# Side-chain changes in a minibinder against UlaG

Target, the bacterial L-ascorbate metabolism protein UlaG: MRYTNQDGSQRSFPLKHVLRRQTGWHGERQPRSGRTGIPVPVVHNDGADLHQYQHDTLTWIGHSSFLLQLGGLNMLIDPVMSSSLGGVVPRNVAPGLSWSALPKKIDVVMITHNHRDHMDVPTLKKLGPHPLYLVPHGMRHWFLKNGFPQVQELEWWQQTQVGNAIMTFVPAQHWSRRGLMDMNTSWWGGFVMEHDGFRLYHAGDTAWFEGFRDIGRRCGPIDVAMLPIGAYAPRWFMRHQHMDPDDALKAFVALEAKLFVAMHWGTFKLTDEPLNEPPIRLRDLWHKLQLPQGRLAIPAIGQTLEFPRLDLSMALSAE

Starting binder, 64 residues: MLGMFDLEVNGKKYLVEVYSFWDDKTGEEVYLAVAWEGEKPKIKTFPPELTIAATLEKLEEKLR

Here is the predicted structure of the unmutated complex.
């Protein structure tokens, strides 16, 4: 069975479209490709404070990889710790938490979809069999076969509870493929993670789609939205599966989310934009539209966000 | 990754991925293709080529 997006579309990458990228068939010249080795913001994080927190935290490891400490659980989302993807795409910047900096116990590992920049087999093998793996429907057999006995599949809108936290798998406008015969045979999506009325959304990979309104309505209010801002150029090719910063802001508004956390940039050179362009475009857009600065977070690699955050607008009003 | 598609060589199908990166030595964008068997990259088209077509031609030669 092959899954489809909510609009009925199925993404494919025919060879002729790959070749057209270089020829400028759509009337666009190929933009200058970004370099690897471009500096991106990093903070040193040895993980020492992660053992001391008595509240919820979110740490950016890079790309779409996060450590989420929620309701006393240590959870990884799309963990990718490798120095390259398959020995082919080099990592531009080291993981924000080294293996020694991670909590010793990882309770849950969430995978949004099976692409190599979100499901990194060397990382999963090193994490080992003890976490609960929450994976899209269509992937359970792979996990069992490869030595991950604690695995649960989710379809769109299905929920599971771990301890006091609830995870909901939600739609995205994307696709899945990892081998010859598996194109779109597993779901793709995002996760909404909730504890005690605090809600975080990780979008996974997605283009813009109307379903962001449904996610916000059904799973909200969303306090924190982790939204992809990279992998967007050239637009004629990438727009059907990835957002640019303008689309990501549109998604943030449609979700009615309180805090935008940027992701999916700076770590792997996958598409035509410079590795450091996405946050520049997002900041410029935010300033142009005069949006509140307290509602945007573009974390450095290794940065930990702590929750609850101080509401400076309310504090200033009380004075 | 620029693309992911099937390629048949000598009656056998391969999952092929195409990548681009900057070559600091030449100051040019270059292209690499990878043919996969399961989770292993069977062929990588080193050295990279200046065009996607050239790197795919090299991939086919290496698979024959």
């Amino acid at each position: 069975m092959r899954y489809t997006n909510q609009d009925g579309s199925q993404r494919s990458f025919p060879l002729k479209h790959v070749l057209r990228r270089q020829t400028g068939w759509h009337g666009e010249r190929q933009p200058r490709s970004g370099r690897t080795g471009i500096p991106v913001p990093v903070v040193h994080n040895d993980g020492a404070d992660l053992h001391q927190y008595q509240h919820d935290t979110l740490t950016w490891i890079g790309h779409s990889s996060f450590l989420l400490q929620l309701g006393g659980l240590n959870m990884l989302i799309d963990p990718v710790m490798s120095s390259s993807l398959g020995g082919v795409v080099p990592r531009n910047v080291a993981p924000g938490l080294s293996w020694s900096a991670l909590p010793k116990k990882i309770d849950v590992v969430m995978i949004t979809h099976n692409h190599r920049d979100h499901m990194d087999v060397p990382t999963l093998k090193k994490l080992g069999p003890h976490p609960l793996y929450l994976v899209p429907h269509g992937m359970r057999h792979w996990f069992l076969k490869n030595g991950f006995p604690q695995v649960q599949e989710l379809e769109w809108w299905q929920q599971t509870q771990v301890g006091n936290a609830i995870m909901t798998f939600v739609p995205a406008q994307h696709w899945s493929r990892r081998g010859l015969m598996d194109m779109n045979t597993s779901w793709w999506g995002g996760f909404v993670m909730e504890h005690d009325g605090f809600r975080l959304y990780h979008a996974g990979d997605t283009a813009w789609f109307e379903g962001f309104r449904d996610i916000g309505r059904r799973c909200g209010p969303i306090d924190v939205a982790m939204l992809p801002i990279g992998a967007y150029a050239p637009r004629w090719f990438m727009r059907h599966q990835h957002m640019d910063p303008d689309d990501a802001l549109k998604a943030f508004v449609a979700l009615e989310a309180k805090l935008f956390v940027a992701m999916h940039w700076g770590t792997f050179k996958l598409t035509d934009e410079p590795l450091n362009e996405p946050p520049i475009r997002l900041r410029d857009l935010w300033h142009k539209l005069q949006l509140p600065q307290g509602r945007l977070a573009i974390p450095a690699i290794g940065q930990t966000l702590e929750f609850p955050r101080l509401d400076l607008s309310m504090a200033l009003s009380a004075e | 990754m620029l693309g992911m598609f099937d390629l048949e060589v000598n009656g056998k199908k391969y999952l092929v991925e195409v990548y681009s990166f900057w070559d600091d030595k030449t100051g040019e964008e270059v292209y690499l293709a990878v043919a996969w068997e399961g989770e292993k990259p069977k062929i990588k088209t080193f050295p990279p080529e200046l065009t996607i077509a050239a790197t795919l031609e090299k991939l086919e030669e290496k698979l024959r």

The target site combines arginine-rich loops (R116, R177, R178), nonpolar loop residues (V88, V89, W175, L180) and a helix bearing V18, R21 and Q22. The binder meets it mainly through its strands.

All structures and outcomes here are computed, and none is an experimental measurement. Each mutant is compared with its parent, the best design so far. Mutations always name binder residues.

## M4->E

M4, on strand 1, rests against target W175 and R177. With M4->E, predicted affinity is diminished, and the parent stays. The mutant cannot be placed reliably on the target. Glutamate might pair with the arginine, but probably replaces methionine's nonpolar packing poorly.

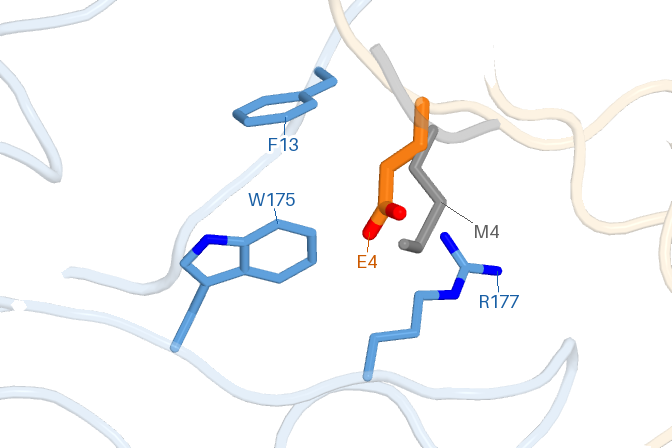
M4->E near target W175 and R177, with the old side chain gray, the new one orange and target residues blue. The close-ups each come from a single predicted structure, whose polar contacts are dashed; some don't hold up in repeat predictions, and the text doesn't count them.

## L2->F + M4->L + Y31->F

On strand 1, L2 touches target R21, and M4 touches target W175 and R177. Strand 3's Y31 hydrogen-bonds to target R21, Q22 and Q30. When you put these mutations into the binder, predicted affinity roughly holds, and the parent is kept.

F2 spreads over target V18, R21 and Q22, L4 keeps methionine's partners, and F31 gives up the hydrogen bonds. Binder D24 also loses its salt bridge to target R35. Gains and losses may cancel.

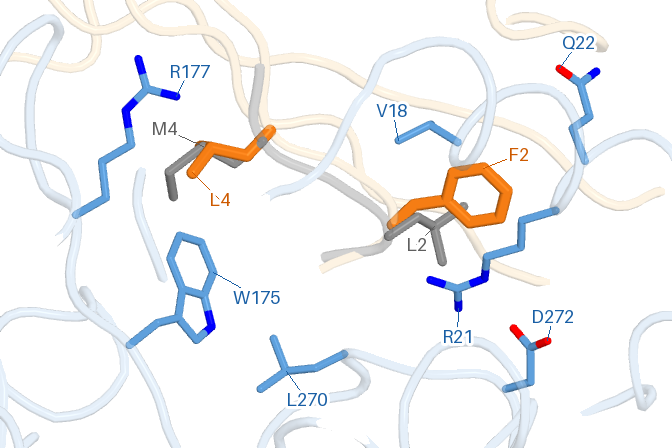
L2->F + M4->L with target V18, R21, Q22, W175 and R177.

## K13->T

K13, on strand 2, lies against target L180. The K13->T mutant is predicted to bind about as well as the parent and is not adopted. The shorter threonine hardly reaches that leucine, which suggests the contact contributes little.

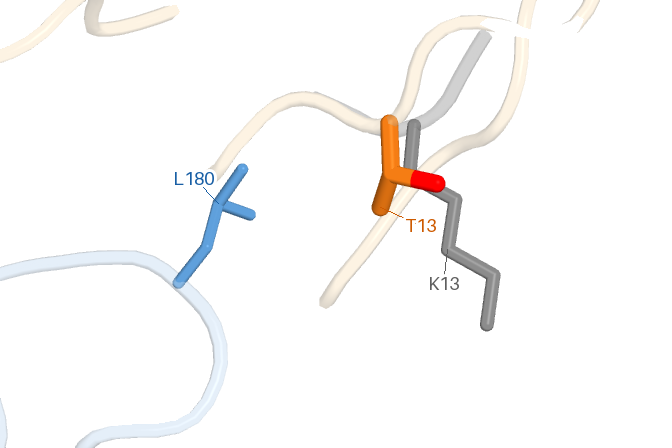
K13->T beside target L180.

## F21->T + I43->P + A54->E

F21 (strand 2), I43 (strand 4) and A54 (the helix) make no lasting contact with the target. Carrying these mutations, the modelled complex appears more stable, and this mutant becomes the parent.

T21 grazes target V89, P90 and K269, while P43 and E54 find no consistent partner. Elsewhere, binder L2 and S20 gain target T271, and binder Y19 trades target V88 for L270. The binder may have settled differently against the loops, but no single mutation can be credited.

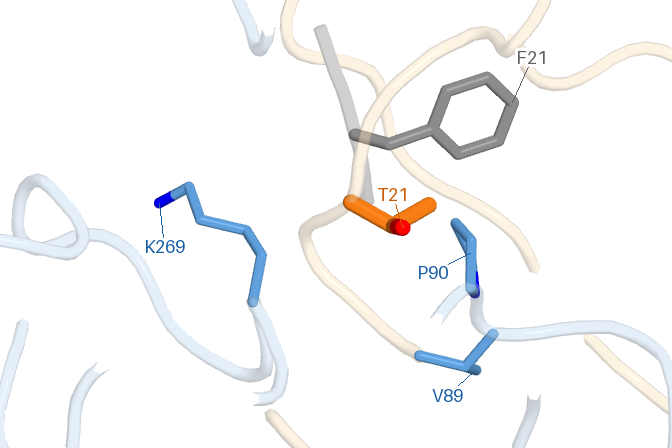
F21->T near target V89, P90 and K269.

## D6->G + E17->D + E29->Q

D6 (strand 1) and E17 (strand 2) form salt bridges with target R177 and R116, respectively. E29 (strand 3) contacts target R32, S33 and K269. Predicted affinity for this combination is lower, so it is set aside.

Both salt bridges disappear, and Q29 only brushes target Q30 and K269. Removing or shortening acids probably suits this basic surface poorly, though the individual costs cannot be separated.

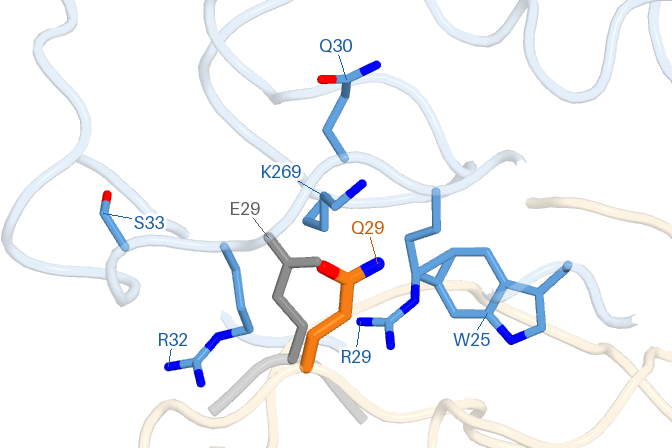
E29->Q among target Q30, R32, S33 and K269.

## L15->A + Y19->R + E39->F

On strand 2, binder L15 covers target R177, G179 and L180, and binder Y19 meets target V89 and L270. Loop residue E39 forms salt bridges with target R116 and R178. When you introduce all three mutations, predicted affinity falls sharply, and the parent stands.

No dependable bound arrangement emerges. Lost packing, a charge facing nonpolar residues and broken ion pairs are all plausible causes.

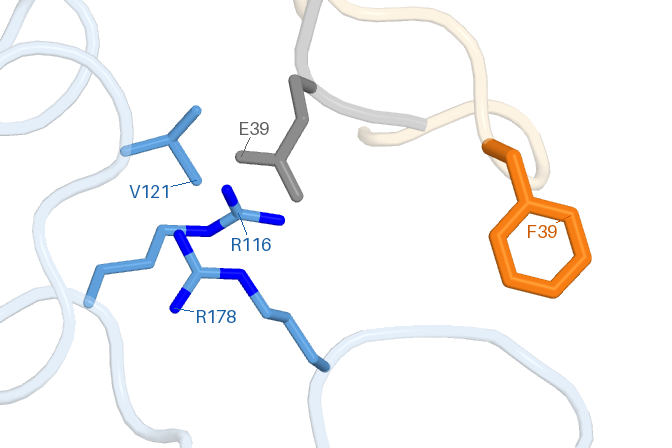
E39->F laid onto the parent's pose, near target R116, V121 and R178.

## F5->L

F5, on strand 1, touches target L15 and V18. The F5->L mutant is a better predicted binder and is carried forward.

L5 keeps only target L15, while binder I52 and L56 gain target L19. The smaller side chain may let the binder's helix shift into a more favorable position.

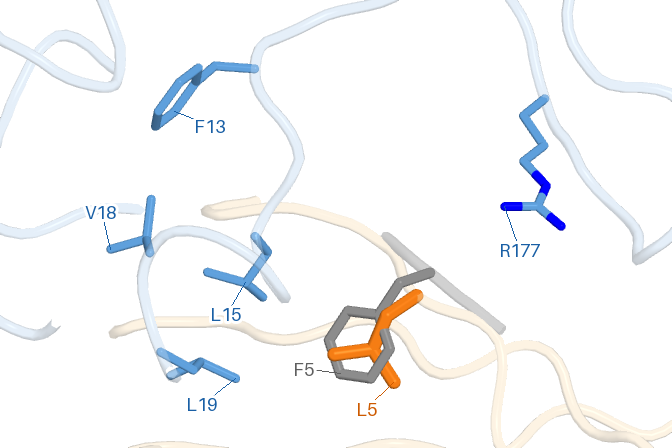
F5->L with target L15, V18 and L19.

## L15->T

Binder L15 lies along the target loop from R177 to L180. With L15->T, the modelled complex appears less stable, so leucine stays.

T15 retains only target G179. A short, polar side chain probably covers too little of this loop.

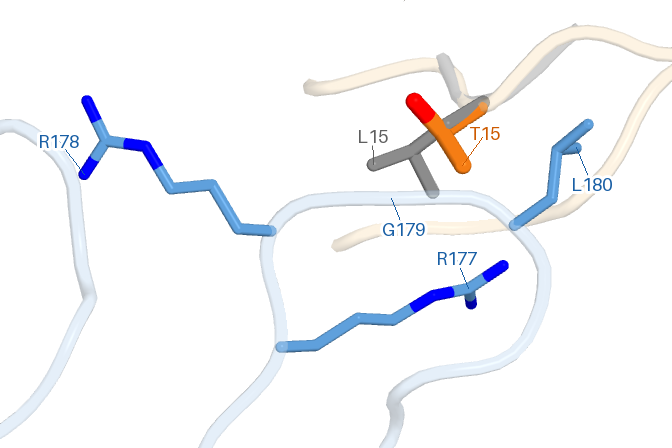
L15->T against target R177, R178, G179 and L180.

## E39->D

From its loop, E39 pairs with target R116 and R178. Predicted affinity with E39->D is greatly diminished, and the parent is unchanged.

The mutant's position on the target is uncertain. Aspartate keeps the charge but is one methylene shorter, so reach or local loop shape may matter.

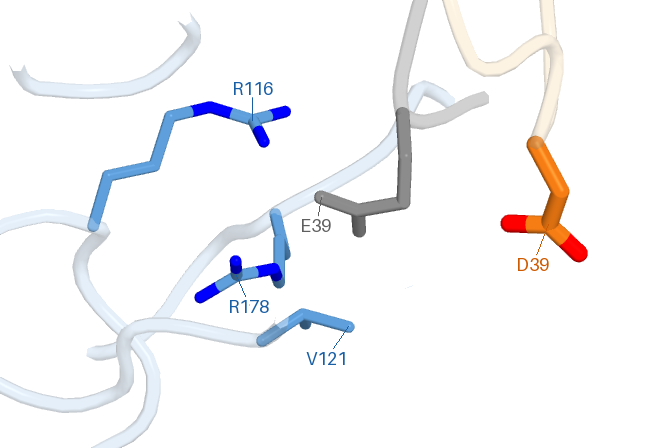
E39->D overlaid on the parent's pose, with target R116, V121 and R178.

## E39->Q

This mutation replaces the same glutamate, the partner of target R116 and R178, with its amide. When you put E39->Q into the binder, computed affinity drops steeply, and glutamate is kept.

Again there is no trustworthy bound model. Glutamine preserves length without charge, so together with aspartate it suggests that this parent needs both.

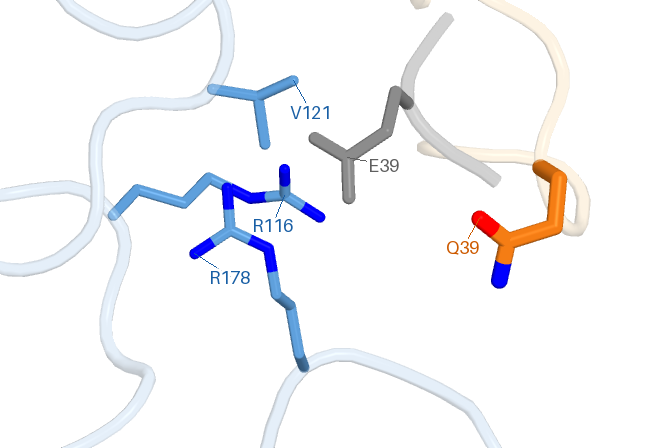
E39->Q placed on the parent's pose, with target R116, V121 and R178.

## G3->V

G3, on strand 1, makes only glancing contact with target L15. The G3->V mutant is predicted to bind better and takes over as parent.

V3 rests against target F237, plausibly supplying hydrophobic contact that glycine cannot. Binder E49 also gains a salt bridge to target R32, while binder E39 loses its bridge to target R178.

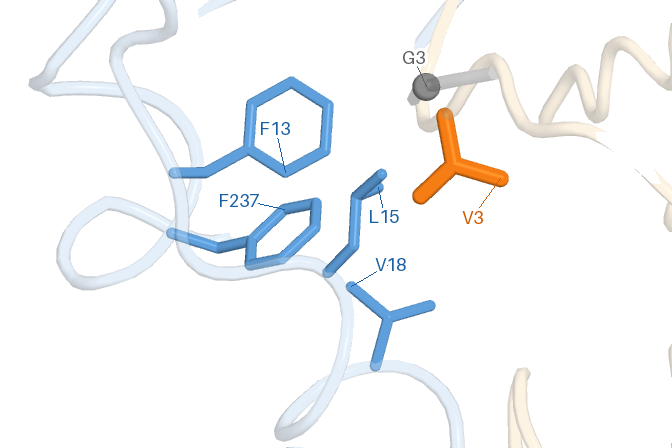
G3->V among target F13, L15, V18 and F237.

## Y31->I

In this parent, strand 3's Y31 has none of its original hydrogen bonds and just grazes target D272. Carrying Y31->I, the computed complex appears more stable, and the mutation is kept.

I31 scarcely meets target R21, so its own contacts do not explain the gain. Binder I52 now reaches target F237, and isoleucine's preference for strands may also help.

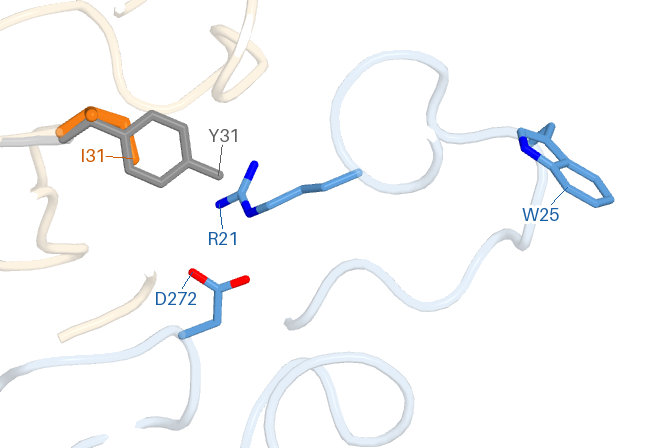
Y31->I near target R21, W25 and D272.

## E17->F

E17, on strand 2, lies against target R116 and forms a salt bridge with it. Predicted affinity with E17->F is far below that of the parent, which remains in place.

F17 hardly contacts the arginine, and binder S20 loses its backbone hydrogen bond to target T271. Binder E39 regains bridges to target R116 and R178, apparently without compensating. As the mutant containing E17->D also suggests, position 17 seems to favor a full-length acid.

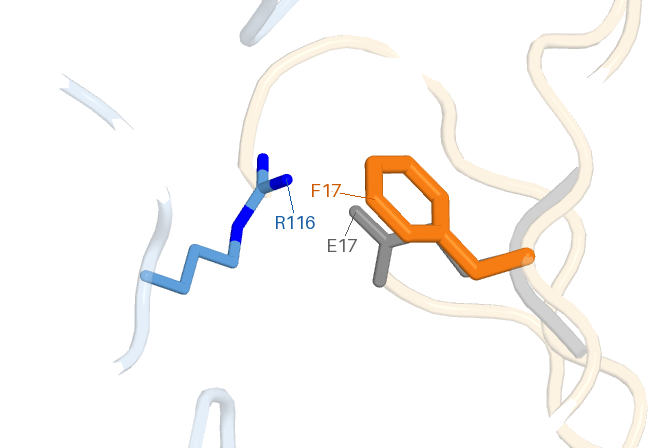
E17->F beside target R116.

## A53->S

A53, on the helix, lightly touches target Q22. When you substitute serine, predicted affinity holds about level, and alanine is retained.

S53 merely skims target V18 and L19, so the position is probably too peripheral for a hydroxyl to matter.

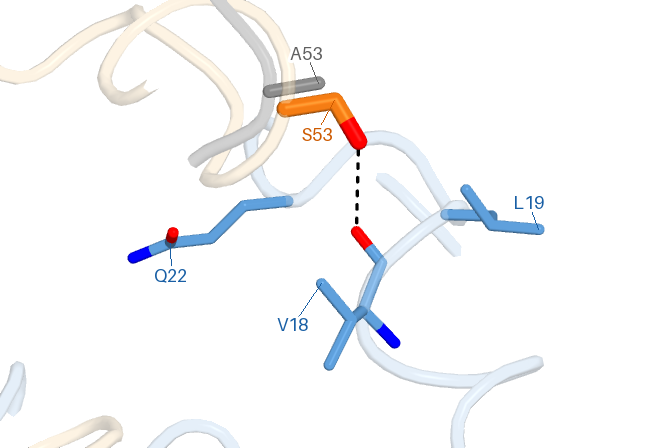
A53->S near target V18, L19 and Q22.

## W36->Q

W36, on strand 3, lies against target G86 and R116. The W36->Q mutant is a worse predicted binder and is dropped.

Q36 keeps only faint contact with the arginine. The broad indole ring likely offers a packing surface that glutamine cannot match.

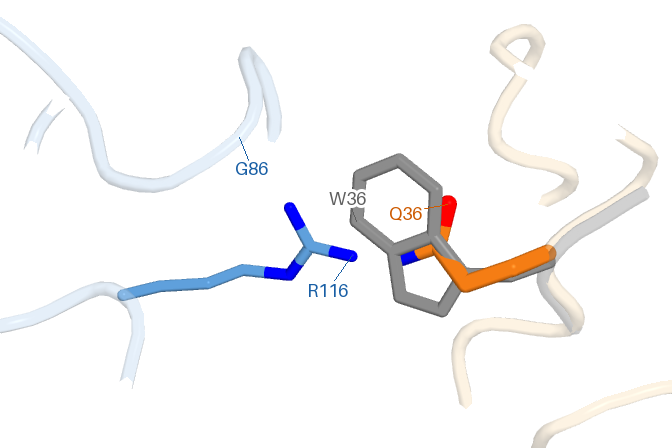
W36->Q with target G86 and R116.

## The resulting design and the target's preferences

The best design is the Y31->I mutant, which carries G3->V + F5->L + F21->T + Y31->I + I43->P + A54->E. It is predicted to bind far better than the start, with a confidently modelled interface.

Final sequence: MLVMLDLEVNGKKYLVEVYSTWDDKTGEEVILAVAWEGEKPKPKTFPPELTIAETLEKLEEKLR

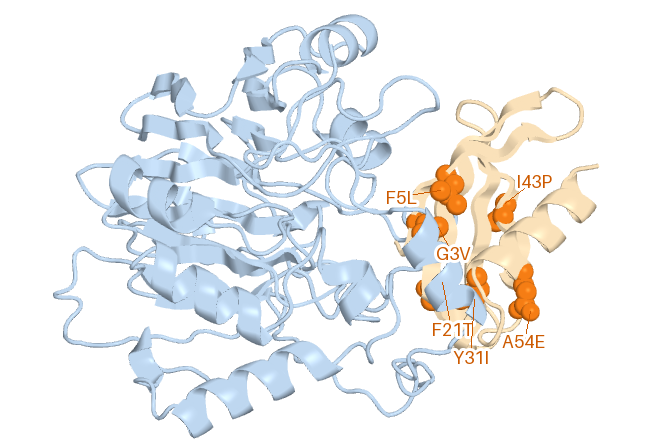
The whole final complex, with the target pale blue, the binder pale orange and side chains that differ from the start as orange spheres.

The predictions favor acids facing the target's arginines. Binder E17 pairs with target R116, and binder D6, changed only in combination, pairs with target R177. Glutamate is also favored at binder position 39, although it has no steady contact in the final model and its role is unresolved.

They also favor nonpolar coverage: binder V3 on target F13 and F237, binder M4 on target W175, binder L15 along target R177, G179 and L180, and binder W36 on target G86 and R116. Binder residues 19 to 22 lie along the target loop around K269 to D272, where S20 of the binder makes backbone hydrogen bonds. At binder positions 5 and 31, leucine and isoleucine fare better than the original aromatics, while positions 13 and 53 tolerate the small polar residues tried.

The predictions argue against an acid at binder position 4, smaller polar residues at 15 or 36, and shortening or neutralizing the glutamates at 17 and 39.